Mutating a nanobody against BtuD

The target was the archaeal cobalamin import ATP-binding protein BtuD: MLDVKDLAFSYTDEETLKCIEMCIKPGEFVALMGPNGSGKTTLMRCINKIMKVKRGSVEIDGDDVLSMNMEDIAKIVTTVPADTPLDFALSVRDFVSLGRAPFINSLWWESKEDEEIVDKAMYDMGITKYADRRLHELSSGERARVLLAKGVVQTPKVMLVDEPSAHLDIKYKIQVMEILKDLSRRTGLTILLASHDINLLTRFCDRIMLLSKGRIIDYGLPKDVITKESIREVFDIEVELVESGGILYILPTGSTMSAGEDN

The starting nanobody, numbered sequentially along its chain, was: QLQLVETGGGLVKPGGSLRLSCVVSGFTISGSLLAWVRQAPGKELEWVSSILVYFGSTYYEDSVKGRFTISTDNAKNTLYLQMSSLKPEDTAVYYCARIEQQGFTLYFDHWGQGTQVTVSS

Modelled complex:
């Protein structure tokens, strides 16, 4: 269970995150939905203690994350970015293997177990055939799966995934979402995913959390959270909502004439 | 306190060989990603070679591939660079460094003071 209470953060004097309250149950696949600048990446960085919060608490299975050292946090939380700098010439396999760093104690016996964890993650992500390639030799879709594999080998309780489909063709966007859904169901991994691909989120995620201007506006099932009103308020667009096959689809019909920008 | 201390540099004729050593204290190299980086006179730093010690994986810049060999002795907590078929272009100060990660980002977090290698006829 990920439990965040009264969390606030500021880069300067103005709060970027304001009184964040949220709870994610074990094994849930939850979407963090909101426009750029709403605080999605900032919230994820507060949860994994990369950024020091102004106030509030972050607990995972009752453990206070904000009181833990970074080595111990790395064993229970991972944040998978949309991309990473390609400054080093590592093979895919060795890059994925770096996710085992929090668990490396010394001796080569542990090396064999770690190799098996790495091999399984690479197989599950469909990247085994790329093991000897360098990261810069991969397509964006292939690299996205490599990043997910590195996160998985960290064996976290909570995986934070930041815009994993941002630069992918539609086929690869769907594949990434299918992989994440399968991970949550098969392994009980708790996933919080930030994305702008609103129809992917309603299709694949268990619950939607709407974030706007540093506040959680609503949290719940897609059908309860996604309305013409909530989308207009958070994203400044007009939409139609269509349900087909038990899936909610969001059909953009135009932008709004934003009251703040027009007045 | 973390320290990396390079030794083994010197003057050598073209075609000659040297072995650089980097003795590490303050951390155990067996779980580390370690590198050799060099700086020729008036040039920027150039990555030469890396080793992911835990898995034994080695990487080389194209111009040194086949001539240089990176290795470790974990019992001595020491990183090596065996240099063979040395060329005047290999003249540089050679540093050992540790590559660390913060999340998914890799960077050099600790450096030695360097050892001079001069290849001249």
């Amino acid at each position: 269970m990920l439990d965040v209470k009264d969390l606030a953060f500021s880069y300067t004097d103005e709060e970027t995150l304001k009184c964040i309250e949220m709870c994610i149950k074990p094994g849930e696949f939850v979407a963090l939905m909101g426009p750029n600048g709403s605080g999605k990446t900032t919230l994820m960085r507060c949860i994994n203690k990369i950024m020091k919060v102004k106030r509030g608490s972050v607990e995972i299975d009752g453990d206070d994350v904000l009181s833990m050292n970074m080595e111990d946090i790395a064993k229970i939380v991972t944040t998978v970015p949309a991309d990473t700098p390609l400054d080093f010439a590592l093979s895919v396999r060795d890059f994925v293997s770096l996710g085992r760093a929090p668990f490396i104690n010394s001796l080569w016996w542990e090396s064999k177990e770690d190799e098996e964890i790495v091999d399984k993650a690479m197989y599950d992500m469909g990247i085994t055939k790329y093991a000897d390639r360098r990261l810069h030799e991969l397509s964006s879709g292939e690299r996205a799966r490599v990043l997910l594999a590195k996160g998985v080998v960290q064996t976290p309780k909570v995986m934070l995934v930041d815009e994993p489909s941002a630069h992918l063709d539609i086929k690869y966007k769907i594949q990434v979402m299918e992989i994440l859904k399968d991970l949550s169901r098969r392994t009980g991994l708790t996933i919080l995913l930030a994305s702008h691909d609103i129809n992917l989120l309603t299709r694949f995620c268990d619950r939607i959390m709407l974030l706007s201007k540093g506040r959680i506006i609503d949290y719940g099932l897609p059908k309860d959270v996604i309305t013409k009103e909530s989308i207009r308020e958070v994203f400044d667009i007009e939409v139609e909502l269509v349900e087909s096959g038990g899936i909610l689809y969001i059909l953009p019909t135009g932008s709004t004439m934003s009251a703040g920008e027009d007045n | 306190q973390l320290q990396l201390v390079e030794t083994g540099g010197g003057l050598v004729k073209p075609g000659g060989s040297l072995r650089l050593s980097c003795v590490v204290s303050g951390f155990t190299i067996s779980g580390s990603l370690l590198a050799w980086v060099r700086q020729a006179p008036g040039k920027e730093l150039e990555w030469v070679s890396s080793i992911l010690v835990y898995f034994g994986s080695t990487y080389y810049e194209d111009s040194v591939k086949g001539r240089f060999t990176i290795s470790t002795d974990n019992a001595k907590n020491t990183l090596y660079l065996q240099m063979s078929s040395l060329k005047p272009e290999d003249t540089a100060v050679y540093y050992c460094a540790r590559i660390e990660q913060q999340g998914f980002t890799l960077y050099f977090d600790h450096w030695g003071q360097g050892t001079q290698v001069t290849v001249s006829s």

Every structure and binding outcome here was predicted by computation rather than measured.

The first candidate carried Y107M in CDR3. With this mutation, the binder was predicted to hold the target less firmly. Both tyrosine and methionine only grazed target F88, so the contacts did not explain the loss. The starting nanobody remained the template, the best design so far and the basis for the next candidate.

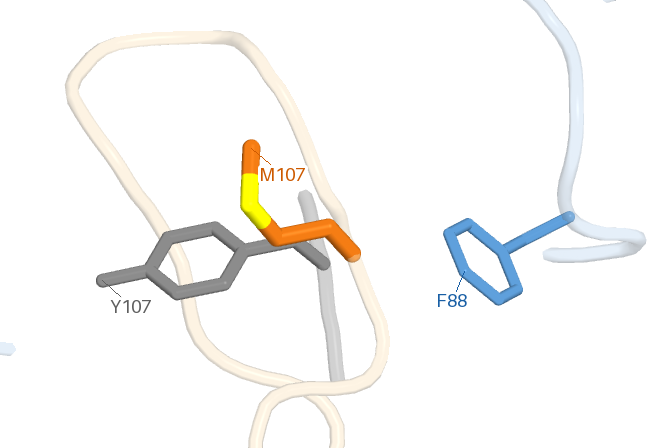
Y107M near target F88, with the old side chain in gray, the new one in orange and the target in blue. In every panel, a dashed line is a polar contact in that particular model; the discussion ignores those that don't recur across predictions.

L106K, also in CDR3, seemed to diminish predicted affinity sharply. The leucine had rested against target F88 and L98, whereas the lysine variant could not be placed reliably. Burying a charge among such nonpolar side chains was probably costly.

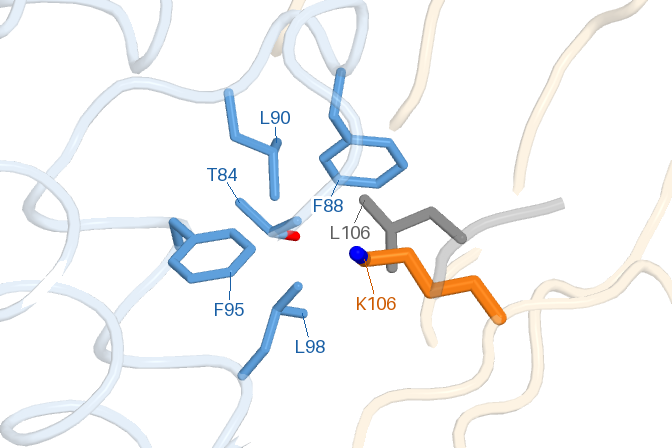
L106K among target F88, L90, F95 and L98.

Pairing Q101E with F104W in CDR3 yielded a binder expected to grip the target less firmly than the template. Binder Q101 had hydrogen-bonded to target K150 and the L98 backbone, while binder F104 had nestled among target T79, V80, P81, F95, L147 and K150. No dependable structure emerged, and neither the new charge nor the larger ring could be blamed alone.

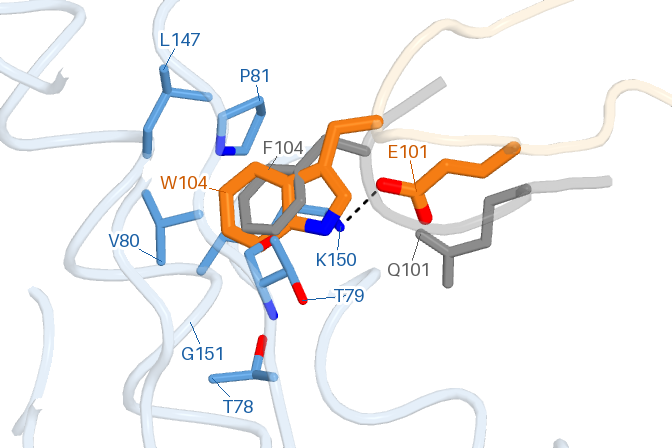
Q101E and F104W, with target V80, P81, L147 and K150.

With Y54R in CDR2, the modelled binder held the target more firmly. The tyrosine had touched target I104 and hydrogen-bonded to D114 and the S111 backbone. Arginine kept the I104 contact and formed a salt bridge with D114, suggesting that a positive charge suited this acidic neighborhood. This candidate became the template.

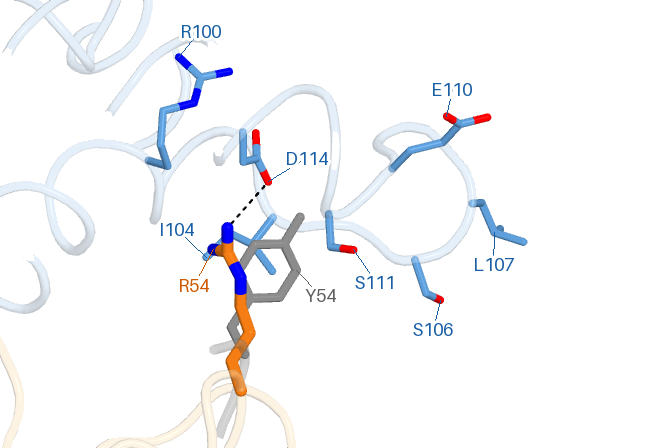
Y54R with target I104, E110, S111 and D114.

Y59G in CDR2 appeared to reduce computed affinity greatly. The tyrosine had lain against target A89, L90, S91, D94 and R134, hydrogen-bonding to D94 and to both the side chain and backbone of S91. Glycine, having no side chain, merely brushed A89. New contacts elsewhere, including a salt bridge from binder D62 to target R134, evidently did not compensate.

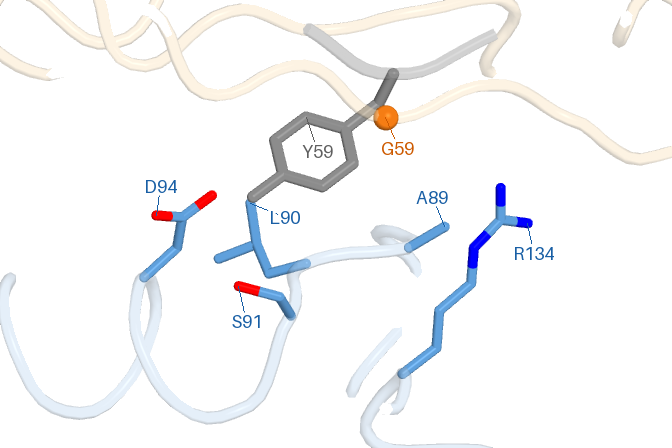
Y59G with target A89, L90, S91, D94 and R134.

L106W in CDR3 produced a binder predicted to grip far less firmly than the template. Its position on the target was uncertain. Tryptophan is hydrophobic but much bulkier than leucine, so the space beside target F88 and L98 may have demanded the right size as well as nonpolar chemistry.

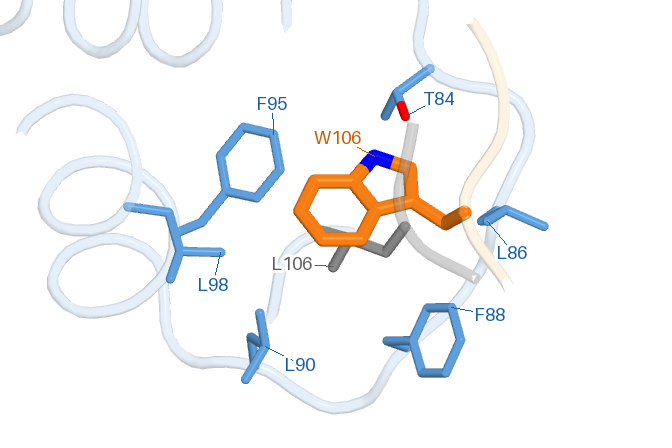
L106W laid onto the earlier design's pose, with target F88, L90, F95 and L98.

With Y59D in CDR2, the binder was expected to hold the target less firmly. Aspartate preserved the hydrogen bonds to target S91, but gave up the ring's contact with A89 and L90 and brought a negative charge close to D94. Keeping the S91 bonds may explain why it cost less than glycine.

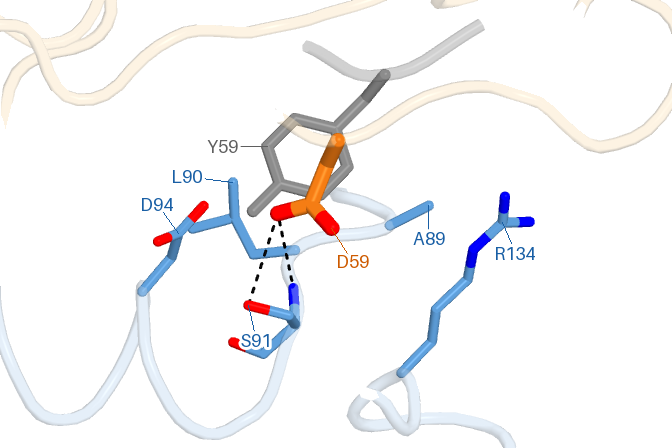
Y59D with target A89, L90, S91 and D94.

Y107V in CDR3 seemed to lower predicted affinity. The tyrosine had only skimmed target F88, and valine made no lasting contact. So small a difference hardly explained the result, although the aromatic ring might have helped to shape the loop.

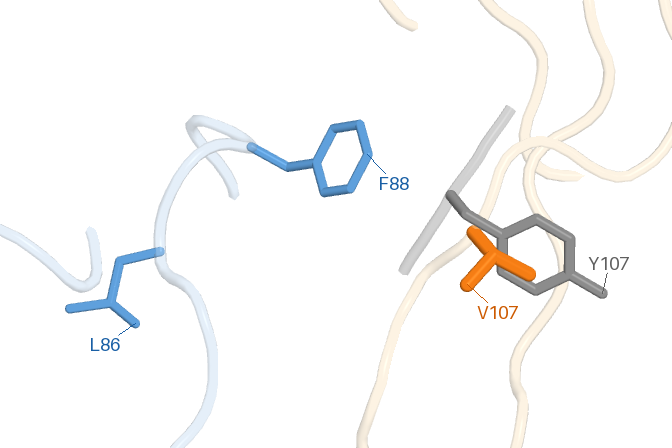
Y107V near target L86 and F88.

F55R in CDR2 gave a binder whose computed grip was firmer than the template's. Phenylalanine had leaned on target S97. Arginine formed salt bridges with target D94 and E110 and lay against R93 despite their like charges. Meanwhile, binder R54 traded its bridge to target D114 for hydrogen bonds to S97. A polar tip probably suited this charged patch better than a bare ring, and F55R was carried forward with Y54R.

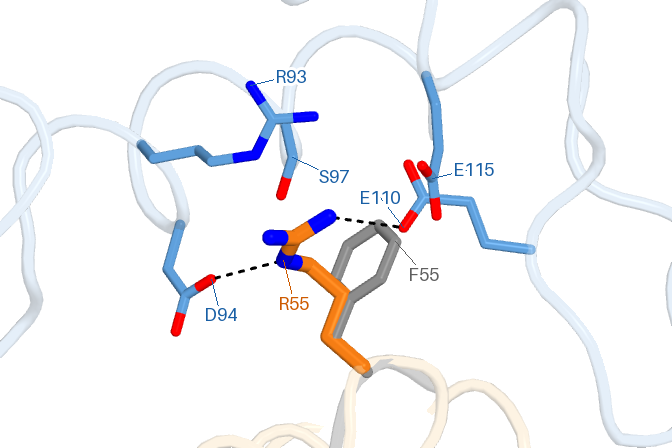
F55R with target R93, D94, S97, E110 and E115.

With Y59R in CDR2, the binder's predicted hold was much weaker. No trustworthy arrangement of the complex was found. Although target D94 offered an opposite charge nearby, a flexible arginine presumably could not reproduce the tyrosine's fit against target A89, L90 and S91.

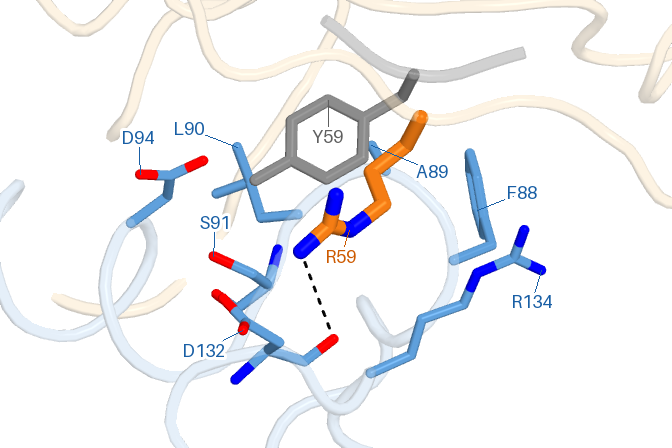
Y59R with target A89, L90, S91, D94 and R134.

Y59F in CDR2 and F104L in CDR3 together appeared to diminish modelled affinity severely. The first removed the hydroxyl from a residue that had hydrogen-bonded to target S91 and D94. The second shrank the side chain lodged among target V80, P81, L147 and K150. Either could have mattered, and the structure was too uncertain to separate them.

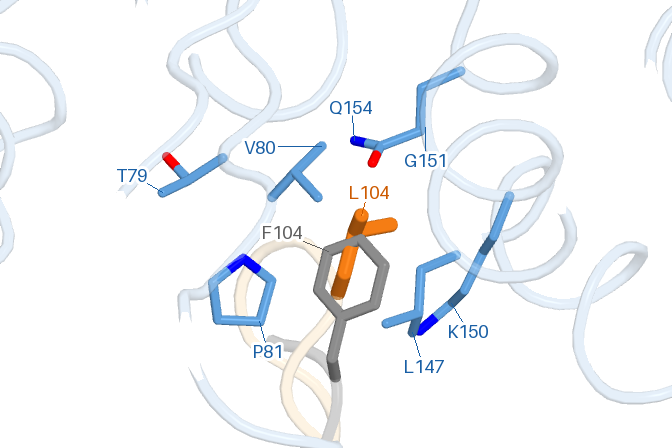
F104L with target V80, P81, L147 and K150.

Combining Y107F and F108Y in CDR3 yielded a binder predicted to grip more firmly than the template. The pair effectively moved a hydroxyl from one ring to the next. Binder position 107 still grazed target F88 and position 108 still pressed against it, so the contacts neither explained the gain nor singled out a mutation. Both joined the template.

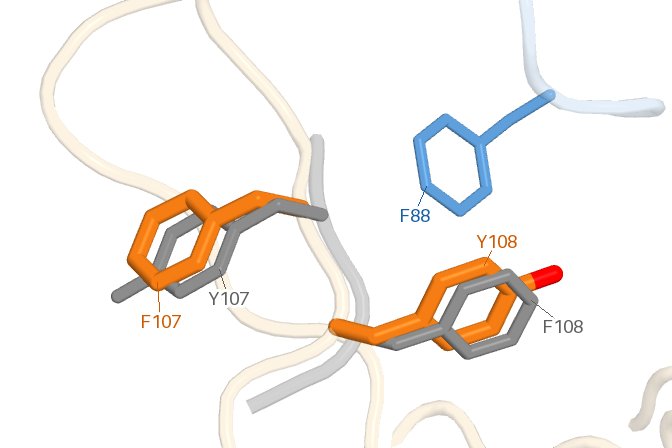
Y107F and F108Y beside target F88.

With S57R in CDR2, the modelled binder held the target far less firmly. Serine's hydrogen bond to target D94 became a salt bridge, but binder L52 lost contact with target L98, and binder R55 no longer lay against target R93. The long side chain probably disturbed its neighbors at a cost that the new bridge could not repay.

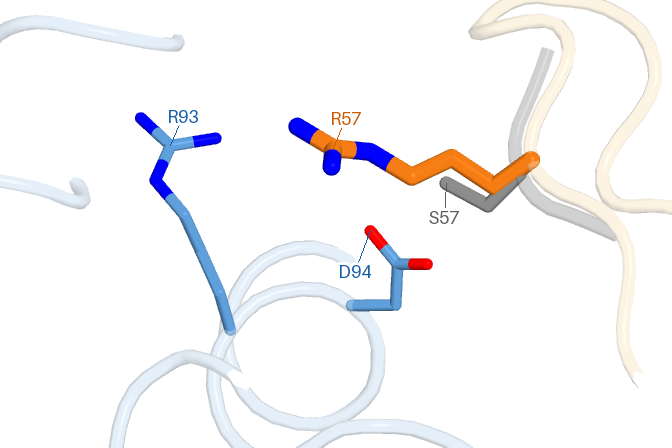
S57R with target R93 and D94.

L52I in CDR2 seemed to cut predicted affinity steeply. Leucine had touched target D94 and L98, while isoleucine reached only D94. Packing was also lost between binder L33 and target L90, and between binder R55 and target R93. Isoleucine branches closer to the backbone, which may have been enough to spoil a close fit.

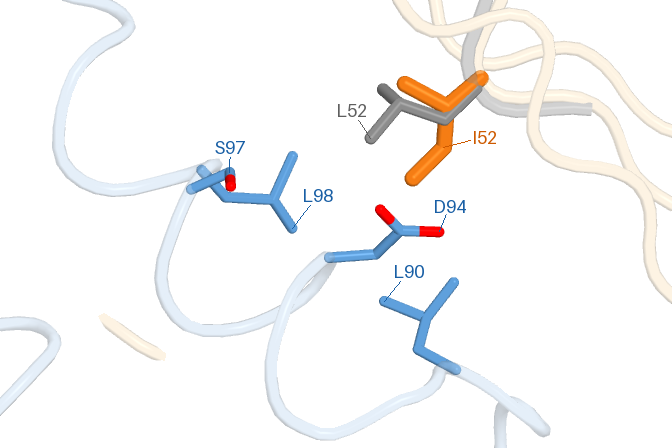
L52I with target L90, D94, S97 and L98.

R55D in CDR2 with T105W in CDR3 produced a binder expected to grip far less firmly than the template. Binder R55 had been bridging to target D94, E110 and E115, whereas aspartate faced like charges at D94 and E110. Threonine had scarcely reached target T84 and P85, while tryptophan spread over P81, D83, T84, F95 and L147. The binder shifted, pulling its L52 off target D94 and L98 and its R54 off target I104. Repulsion, added bulk or both could have been responsible.

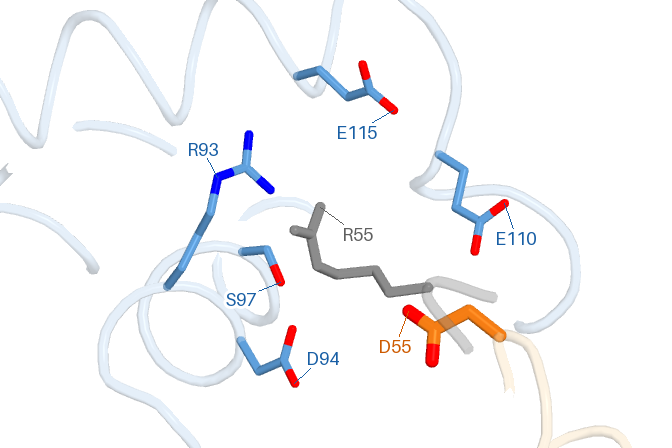
R55D with target R93, D94, E110 and E115.

With Y59H in CDR2, the computed hold on the target was much weaker. Histidine still touched target L90 and S91 and hydrogen-bonded to D94, but lost the A89 contact and the hydrogen bonds to S91. Alongside the milder loss with aspartate, this suggested that the S91 bonds were especially valuable.

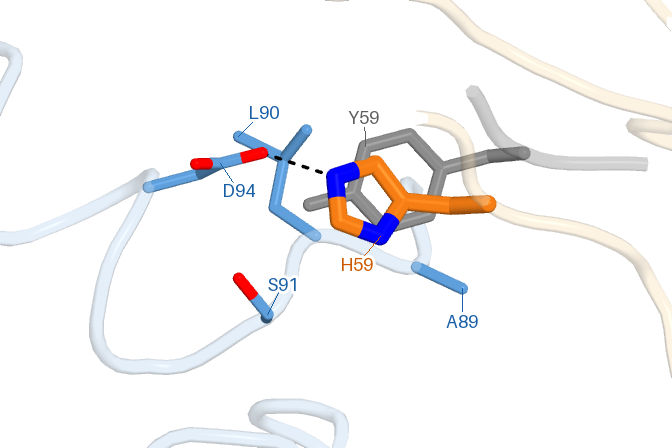
Y59H with target A89, L90, S91 and D94.

R55Y in CDR2 seemed to leave predicted affinity about intact. Tyrosine settled against target S97 and gave up the salt bridges to D94, E110 and E115, but also removed the like-charge pairing with R93. These effects may have balanced, implying that a positive charge was not essential here. The template kept its arginine.

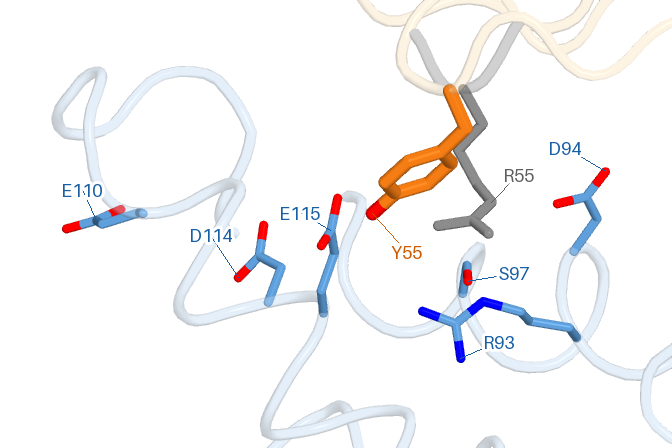
R55Y with target R93, D94, S97, E110 and E115.

The best design overall carried Y54R, F55R, Y107F and F108Y, and was predicted to bind far better than the start, in a confidently modelled complex. Its sequence was: QLQLVETGGGLVKPGGSLRLSCVVSGFTISGSLLAWVRQAPGKELEWVSSILVRRGSTYYEDSVKGRFTISTDNAKNTLYLQMSSLKPEDTAVYYCARIEQQGFTLFYDHWGQGTQVTVSS

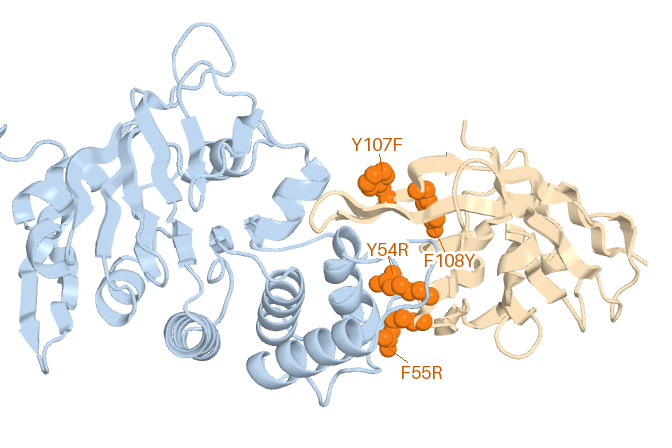
The final complex, with the target in pale blue, the binder in pale orange and the side chains that differ from the start as orange spheres.

The predictions favored a binder whose CDR3 covered the target's nonpolar surface. Binder F104 sat among target V80, P81, L147 and K150, and binder Q101 hydrogen-bonded to K150, although neither binder residue was tested alone. Binder position 106 preferred leucine to a charged or bulky residue against target F88 and L98. Aromatic rings served at binder positions 107 and 108 near target F88, with phenylalanine followed by tyrosine the best pairing tried.

In CDR2, the predictions favored tyrosine at 59 for its hydrogen bonds to target S91 and D94, leucine at 52 to reach target L98, and a small serine at 57 beside target D94. Toward the acidic patch around target E110, D114 and E115, they favored arginine at binder position 54 and either arginine or tyrosine at 55. They argued against placing acidic side chains near target D94, and against forcing arginine into the closely fitted binder positions 57 and 59, even with an opposite charge within reach.